# Fitting a minibinder to an MmcQ/YjbR protein

The surface this binder covers is a patch of aromatic and aliphatic side chains, supplied by strands, loops and helices and bordered by charged residues. It belongs to the target, a putative DNA-binding protein of the MmcQ/YjbR family from Chitinivorax.

Target sequence: MNFADMQSLCQTLPGSERDVKWGDAECHCVAGKMYAIFGLEHTPPRRLSIKVDAERFLELTDQPGIEPAPYLARYHWVMLTTDCPLPGDAIATLIRESHRLIVAKLPAKQRRLLTQAVSEGA

The 71-residue binder lays its second helix across the patch, with its first and third helices at the margins.

Starting binder: EEEIERRVREAFEKILEKAKEEGESEEDADEQLAIYLFLFKRYLIRRGASSRVIIKVVLIYKPYKAKILHQ

Co-folded model of the target and the binder:
Amino acid sequence: MNFADMQSLCQTLPGSERDVKWGDAECHCVAGKMYAIFGLEHTPPRRLSIKVDAERFLELTDQPGIEPAPYLARYHWVMLTTDCPLPGDAIATLIRESHRLIVAKLPAKQRRLLTQAVSEGA
Amino acid sequence: EEEIERRVREAFEKILEKAKEEGESEEDADEQLAIYLFLFKRYLIRRGASSRVIIKVVLIYKPYKAKILHQ
Repeated sequence: MNFADMQSLCQTLPGSERDVKWGDAECHCVAGKMYAIFGLEHTPPRRLSIKVDAERFLELTDQPGIEPAPYLARYHWVMLTTDCPLPGDAIATLIRESHRLIVAKLPAKQRRLLTQAVSEGA
Repeated sequence: EEEIERRVREAFEKILEKAKEEGESEEDADEQLAIYLFLFKRYLIRRGASSRVIIKVVLIYKPYKAKILHQ
């Protein structure tokens, strides 16, 4: 699994902004809300935390290399490590879904701005 | 230690302030608090902070969580 490719993917998502916190965590945000967090204790990263659909949380966390994120299990955040057996395209899909879940919680005005920007800049 | 506590309080205050300004649900604001708690704890563990410092961050977090859920 190549988490460096996943860092690059995040930068392509609508409204995505990268924010490194305290030299420790690379956070990818949309409208100031995090949807993907890479641990920077390794280069390239070996940990990725993302939000997943509530319906998939238990099946995903039943796999090696995917665990509930501390303090965030009730919000269905998982932590993926290099032991995760998922192929890169499946992880990319999960990242896009995390972004979608966070965007879906934004006020309608902000959601429309993101949709308009994608259509205009596509 | 005092600088870390200040940074933690500032972050939590900003989350509450933004939630009010944007009309966020209690659940959404609580999620943001929990994300920041996760980040602060990881940061402190990696820096070798004592359990006492890490526990202090959790103690600072609890009143903010209560404010969000009980306003």

Each step mutates the best design so far, and its mutations carry forward only if the design improves. The structures and binding effects may look convincing, but all are computed and none is measured.

## Along the second helix and its flanks

What happens when Asp28Tyr, Arg42His and Tyr61Glu arrive together? Predicted affinity falls sharply. On helix 2, Tyr28 reaches the target's Lys33 and Ile102 but gives up a salt bridge to Lys105, while His42 loses the arginine's bridges to target Asp24 and Glu41. Position 61, on helix 3, had little contact to lose. The missing charge pairs are a plausible cause, though no mutation can be singled out.

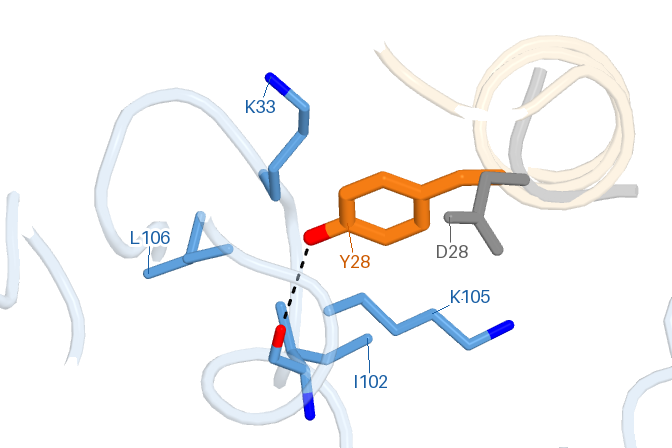
Asp28Tyr, with the old side chain in gray, the new one in orange, and target Lys33, Ile102 and Lys105 in blue. Here and below, any dashes link polar atoms that lie close in one sampled model; the text counts only contacts that most of the models share.

Does Glu22Asp, on helix 1, make a difference? Predicted affinity holds about level. The glutamate only grazes target Pro107 and Gln110, so little seems lost when the shorter aspartate makes no lasting contact.

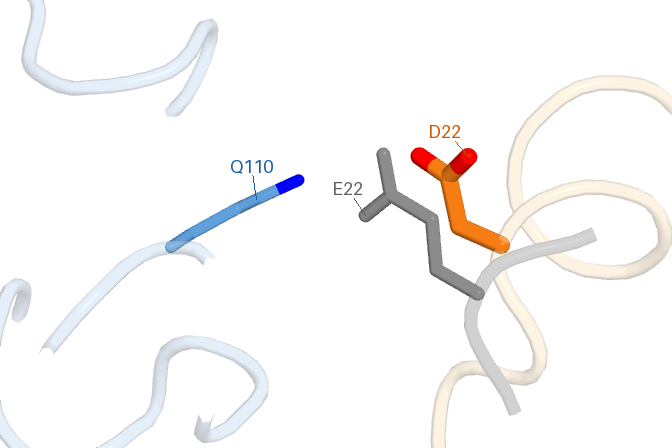
Glu22Asp with target Gln110.

How does Tyr36Ile fare in the middle of helix 2? The design is predicted to bind more weakly. Both side chains rest against target Lys21 and Met34, so the contacts alone do not explain this. A broad ring may cover that surface better than a short, branched chain.

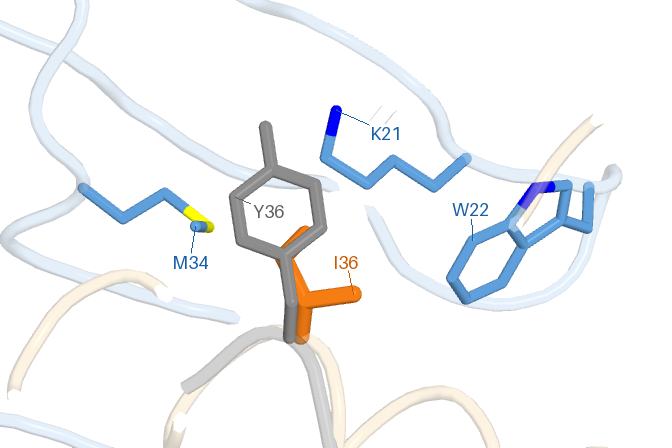
Tyr36Ile with target Lys21, Trp22 and Met34.

What about Lys65Ile, on helix 3? Predicted affinity falls a long way. The lysine sits near the target's positive Arg74, so removing its charge might seem helpful. The isoleucine finds no stable partner, however, and helix 2 loses some contacts with target Tyr75 and Leu72 while gaining others. The binder may settle differently, but the size of the loss is unexplained.

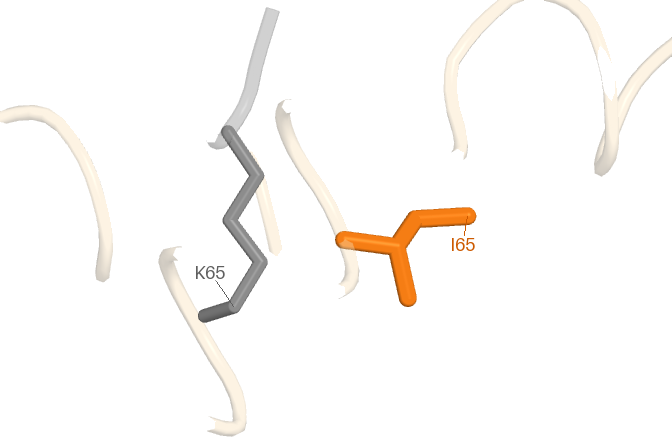
Lys65Ile, with the old binder laid onto the new pose.

## Around the target's tyrosines and the rim

What does adding a hydroxyl through Phe38Tyr do? Predicted binding is essentially unchanged. This helix 2 ring stays against target Pro70 and Leu72 and adds a hydrogen bond to Ser49. The bond may only repay the cost of taking the hydroxyl out of water.

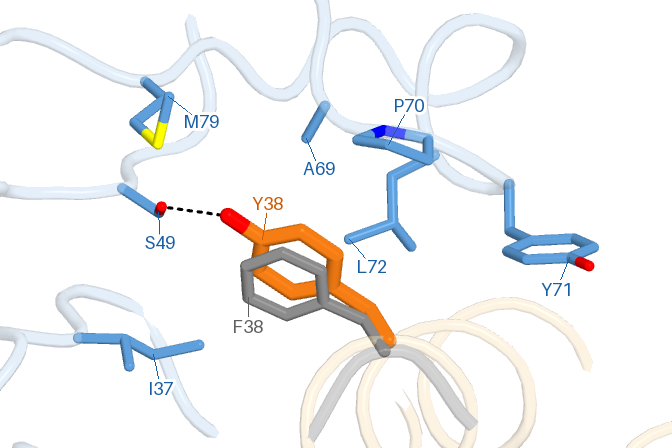
Phe38Tyr with target Ser49, Pro70 and Leu72.

How do Glu31Trp, Phe40Met and Lys41Thr work together on helix 2? Predicted affinity falls. Trp31 reaches target Ile102 and Lys105 but forfeits the glutamate's salt bridge to Lys51 and hydrogen bond to Trp77. Met40 only skims target Trp22, where the phenylalanine rested, and Thr41 loses a hydrogen bond to target Tyr71. Extra bulk apparently cannot cover these combined losses.

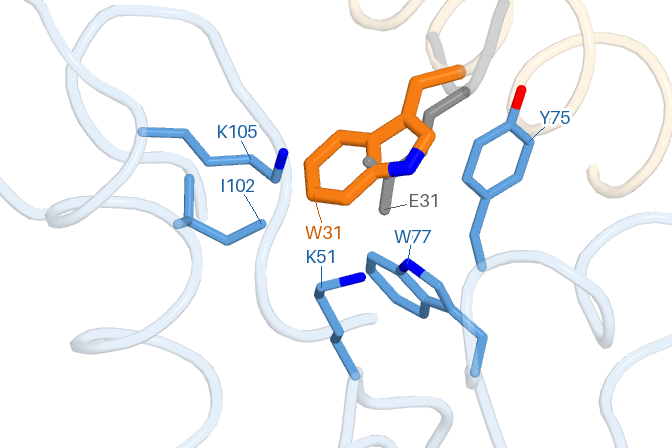
Glu31Trp with target Lys51, Tyr75, Trp77, Ile102 and Lys105.

Does a ring on helix 1, Glu22Tyr, change things? The design is predicted to bind about as before. Tyr22 leans on target Gln110, but as with aspartate, this edge position seems to matter little. The starting sequence remains the best design so far.

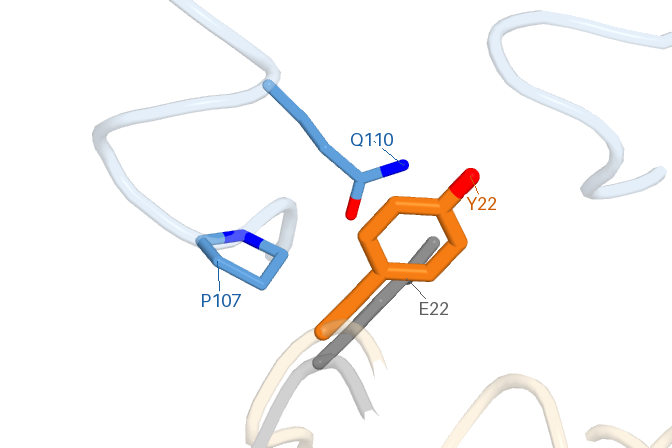
Glu22Tyr with target Pro107 and Gln110.

What comes of Asp30Leu, early in helix 2? Predicted affinity rises, and the mutation is kept. Asp30 had a salt bridge to target Arg74 and a hydrogen bond to Tyr75, whereas leucine merely brushes Tyr75. Elsewhere, binder Ala34 meets target Tyr71, and binder Tyr36 trades target Lys21 and Met34 for Trp22. Local contacts do not explain the gain, which may reflect this resettling or leucine's stronger preference for a helix.

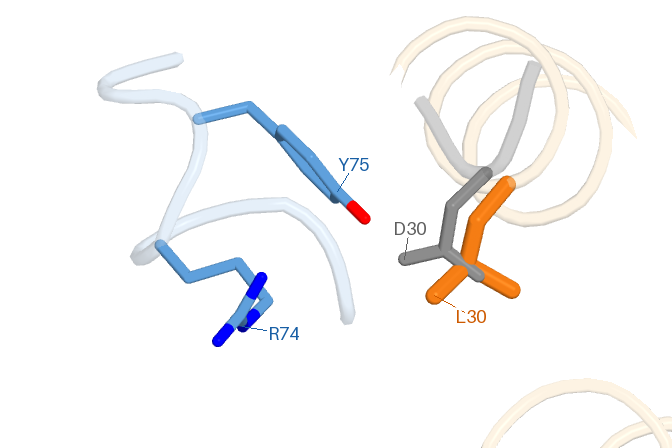
Asp30Leu with target Arg74 and Tyr75.

With Leu30 in place, what do Lys18Arg, Leu37Phe and Arg47Ala do? The binder is predicted to bind more tightly, and all three carry forward. Its positions 18 and 47 have no lasting target contact before or after, while Phe37 takes over the leucine's place against target Tyr71. Binder Glu22 also gains a salt bridge to target Lys33. Pairing two rings is an appealing explanation, but this step does not isolate it.

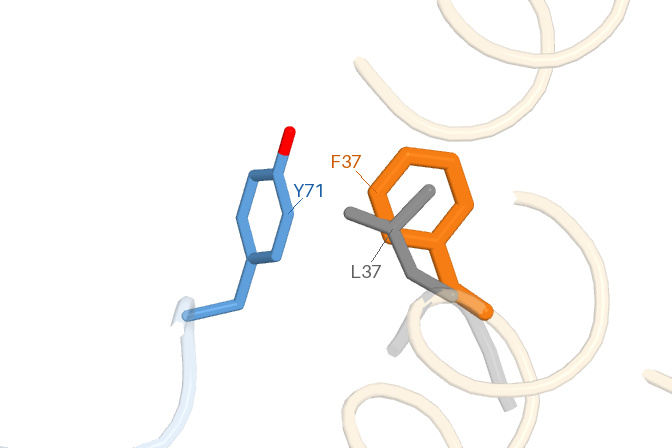
Leu37Phe with target Tyr71.

## The center of the patch and its neighbors

How does the new design respond to Tyr36Glu? Its predicted affinity falls steeply. Where the ring lay against target Lys21 and Trp22, glutamate forms a salt bridge and a hydrogen bond, respectively. Meanwhile, binder Leu39 loses target Trp22, and binder Ile68 loses target Arg74. Together with Tyr36Ile, this suggests that neither a smaller hydrophobe nor new polar bonds can replace the ring.

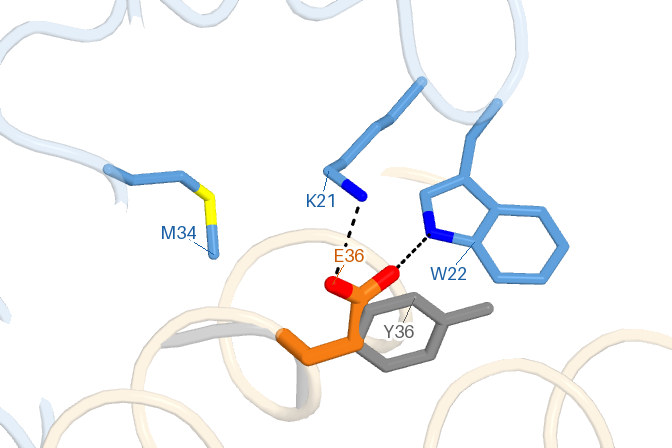
Tyr36Glu with target Lys21, Trp22 and Met34.

And Glu27Gly, Glu31Gln and Leu39Ile, all on helix 2? Predicted affinity hardly moves, so they are not kept. Position 27 remains marginal. Gln31 loses salt bridges to target Lys51 and Lys105 but hydrogen-bonds to Lys51 and Trp77. Ile39 retains the leucine's contacts with target Trp22, Ala25 and Ile37, and adds Lys21. Enough of the original chemistry seems to survive.

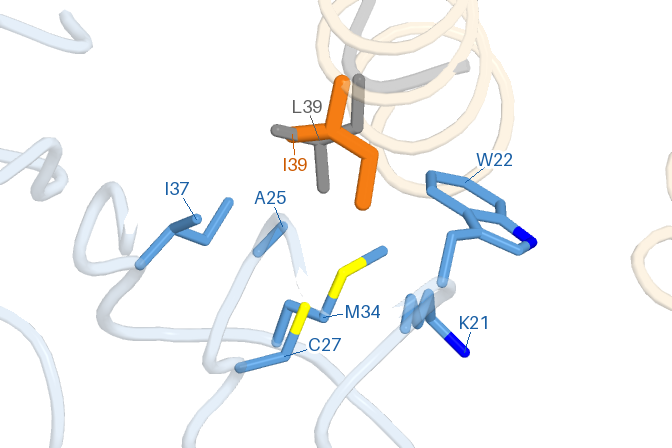
Leu39Ile with target Lys21, Trp22, Ala25 and Ile37.

Where do Ile35Leu, Tyr43Ala and Arg52Ala lead? This design is predicted to bind far more weakly. Leu35 still meets target Met34, Leu72 and Trp77, and Ala43 still meets target Trp22 and Asp24, though with a much smaller side chain. Position 52, on helix 3, has no regular partner either way. The lost ring is a suspect, but this step alone cannot assign blame.

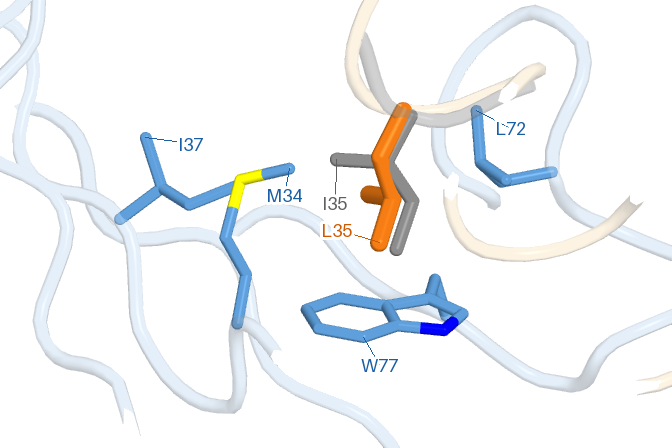
Ile35Leu with target Met34, Ile37, Leu72 and Trp77.

What follows from Arg18Ser, Phe37Val and Ile68Gly? There is a large fall in predicted affinity. Position 18 still has no lasting contact, and Val37 no longer holds target Tyr71. On helix 3, Gly68 keeps a backbone hydrogen bond to target Arg74 but loses the isoleucine's packing against Arg74 and Tyr75. Uncovering these surfaces probably contributes.

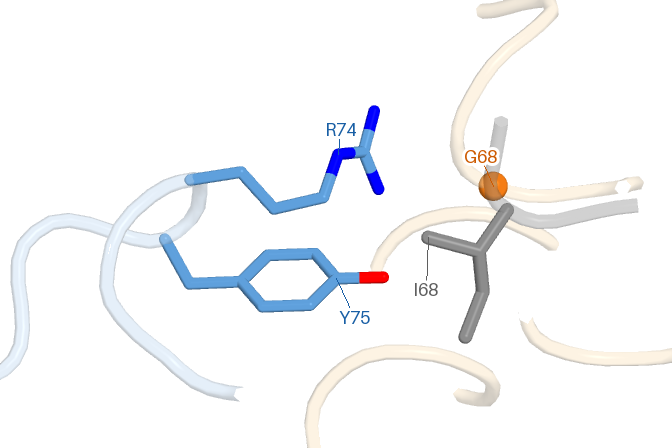
Ile68Gly with target Arg74 and Tyr75.

What is the effect of Leu30Pro, Ile35Val and Ile68Val? Predicted binding is much weaker. Pro30, like leucine, only grazes target Tyr75, but proline can distort a helix. Val35 keeps the same target partners with less bulk, while Val68 loses hold of target Arg74 and Tyr75. Backbone strain and reduced packing could both be involved.

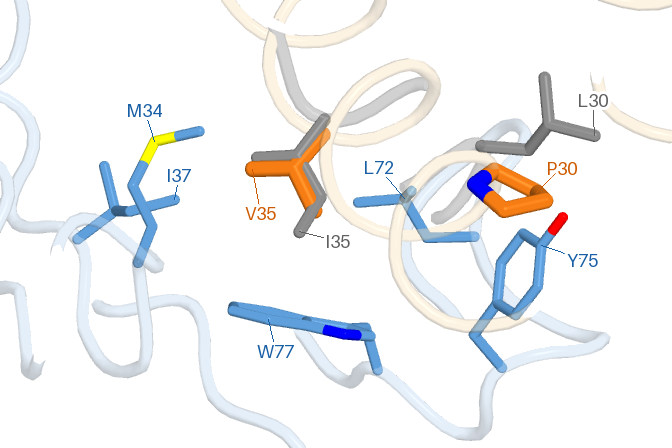
Ile35Val and Leu30Pro with target Met34, Leu72, Tyr75 and Trp77.

## Beside the target's Trp22 and Asp24

What does Tyr43Ala do alone? Predicted affinity falls sharply. Alanine still touches target Trp22 and Asp24, but a methyl group presumably covers far less of them than a ring does. This mutation could account for the earlier loss alongside Ile35Leu and Arg52Ala, although that does not prove those two harmless.

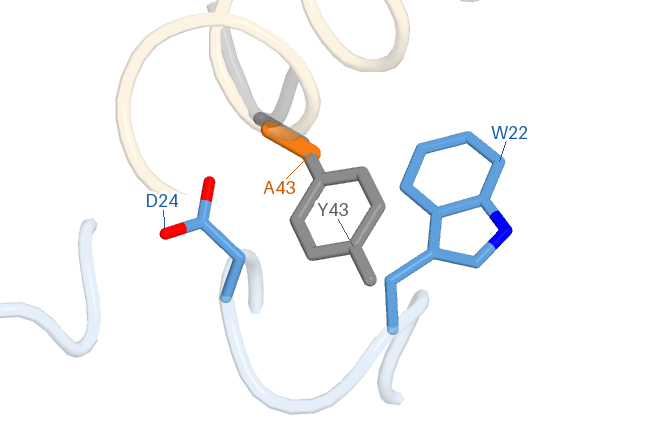
Tyr43Ala with target Trp22 and Asp24.

How do Arg42Trp, Tyr43His and Arg46His fare toward the end of helix 2? The binder is predicted to bind much more weakly. Trp42 removes a positive charge beside target Arg47 and reaches Met79, and His43 keeps the tyrosine's partners while adding a hydrogen bond to target Asp24. His46, however, loses the salt bridge to Asp24 and contact with target Glu41. That loss and the smaller ring at 43 may outweigh the gains.

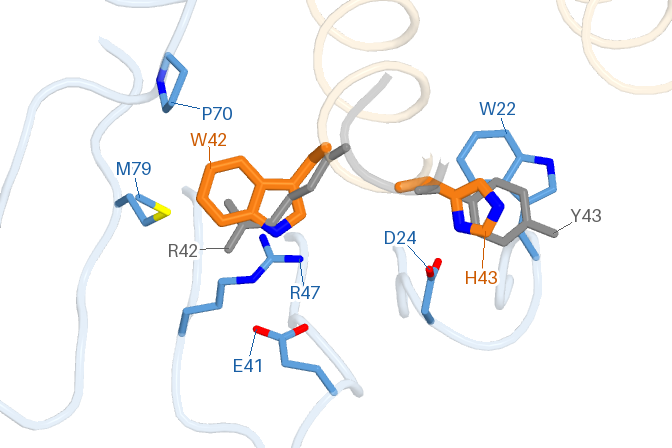
Arg42Trp and Tyr43His with target Trp22, Asp24, Glu41, Arg47 and Met79.

## The whole interface

The best design overall carries Lys18Arg, Asp30Leu, Leu37Phe and Arg47Ala, and is predicted to bind far more tightly than the starting binder.

Final binder: EEEIERRVREAFEKILERAKEEGESEEDALEQLAIYFFLFKRYLIRAGASSRVIIKVVLIYKPYKAKILHQ

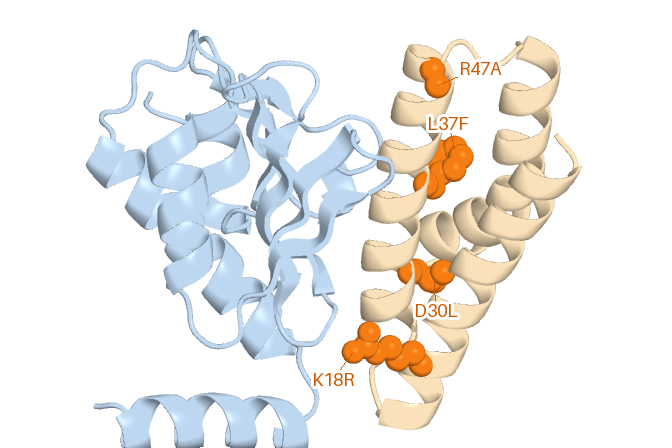
The final complex, with the target in pale blue, the binder in pale orange and the mutated side chains as orange spheres.

The predictions favor a binder whose second helix presents a broad hydrophobic face. The clearest evidence is for tyrosine at positions 36 and 43, both against target Trp22. Binder Ile35, Phe38, Leu39 and Phe40 fill out this face, with tyrosine tolerated at 38 and, in combination, isoleucine at 39. Leucine is favored over aspartate at 30. Grouped mutations also support Phe37 against target Tyr71 and Ile68 against target Arg74 and Tyr75.

Around that face, the favored designs keep polar partners: binder Asp28 for target Lys105, glutamate or glutamine at 31 for target Lys51 and Trp77, and binder Arg46 for target Asp24, though none is tested alone. The predictions argue against shrinking the large contact residues, replacing Lys65 with isoleucine and, less certainly, putting proline in helix 2. They also caution against trading a well-placed ring for a new salt bridge or hydrogen bond.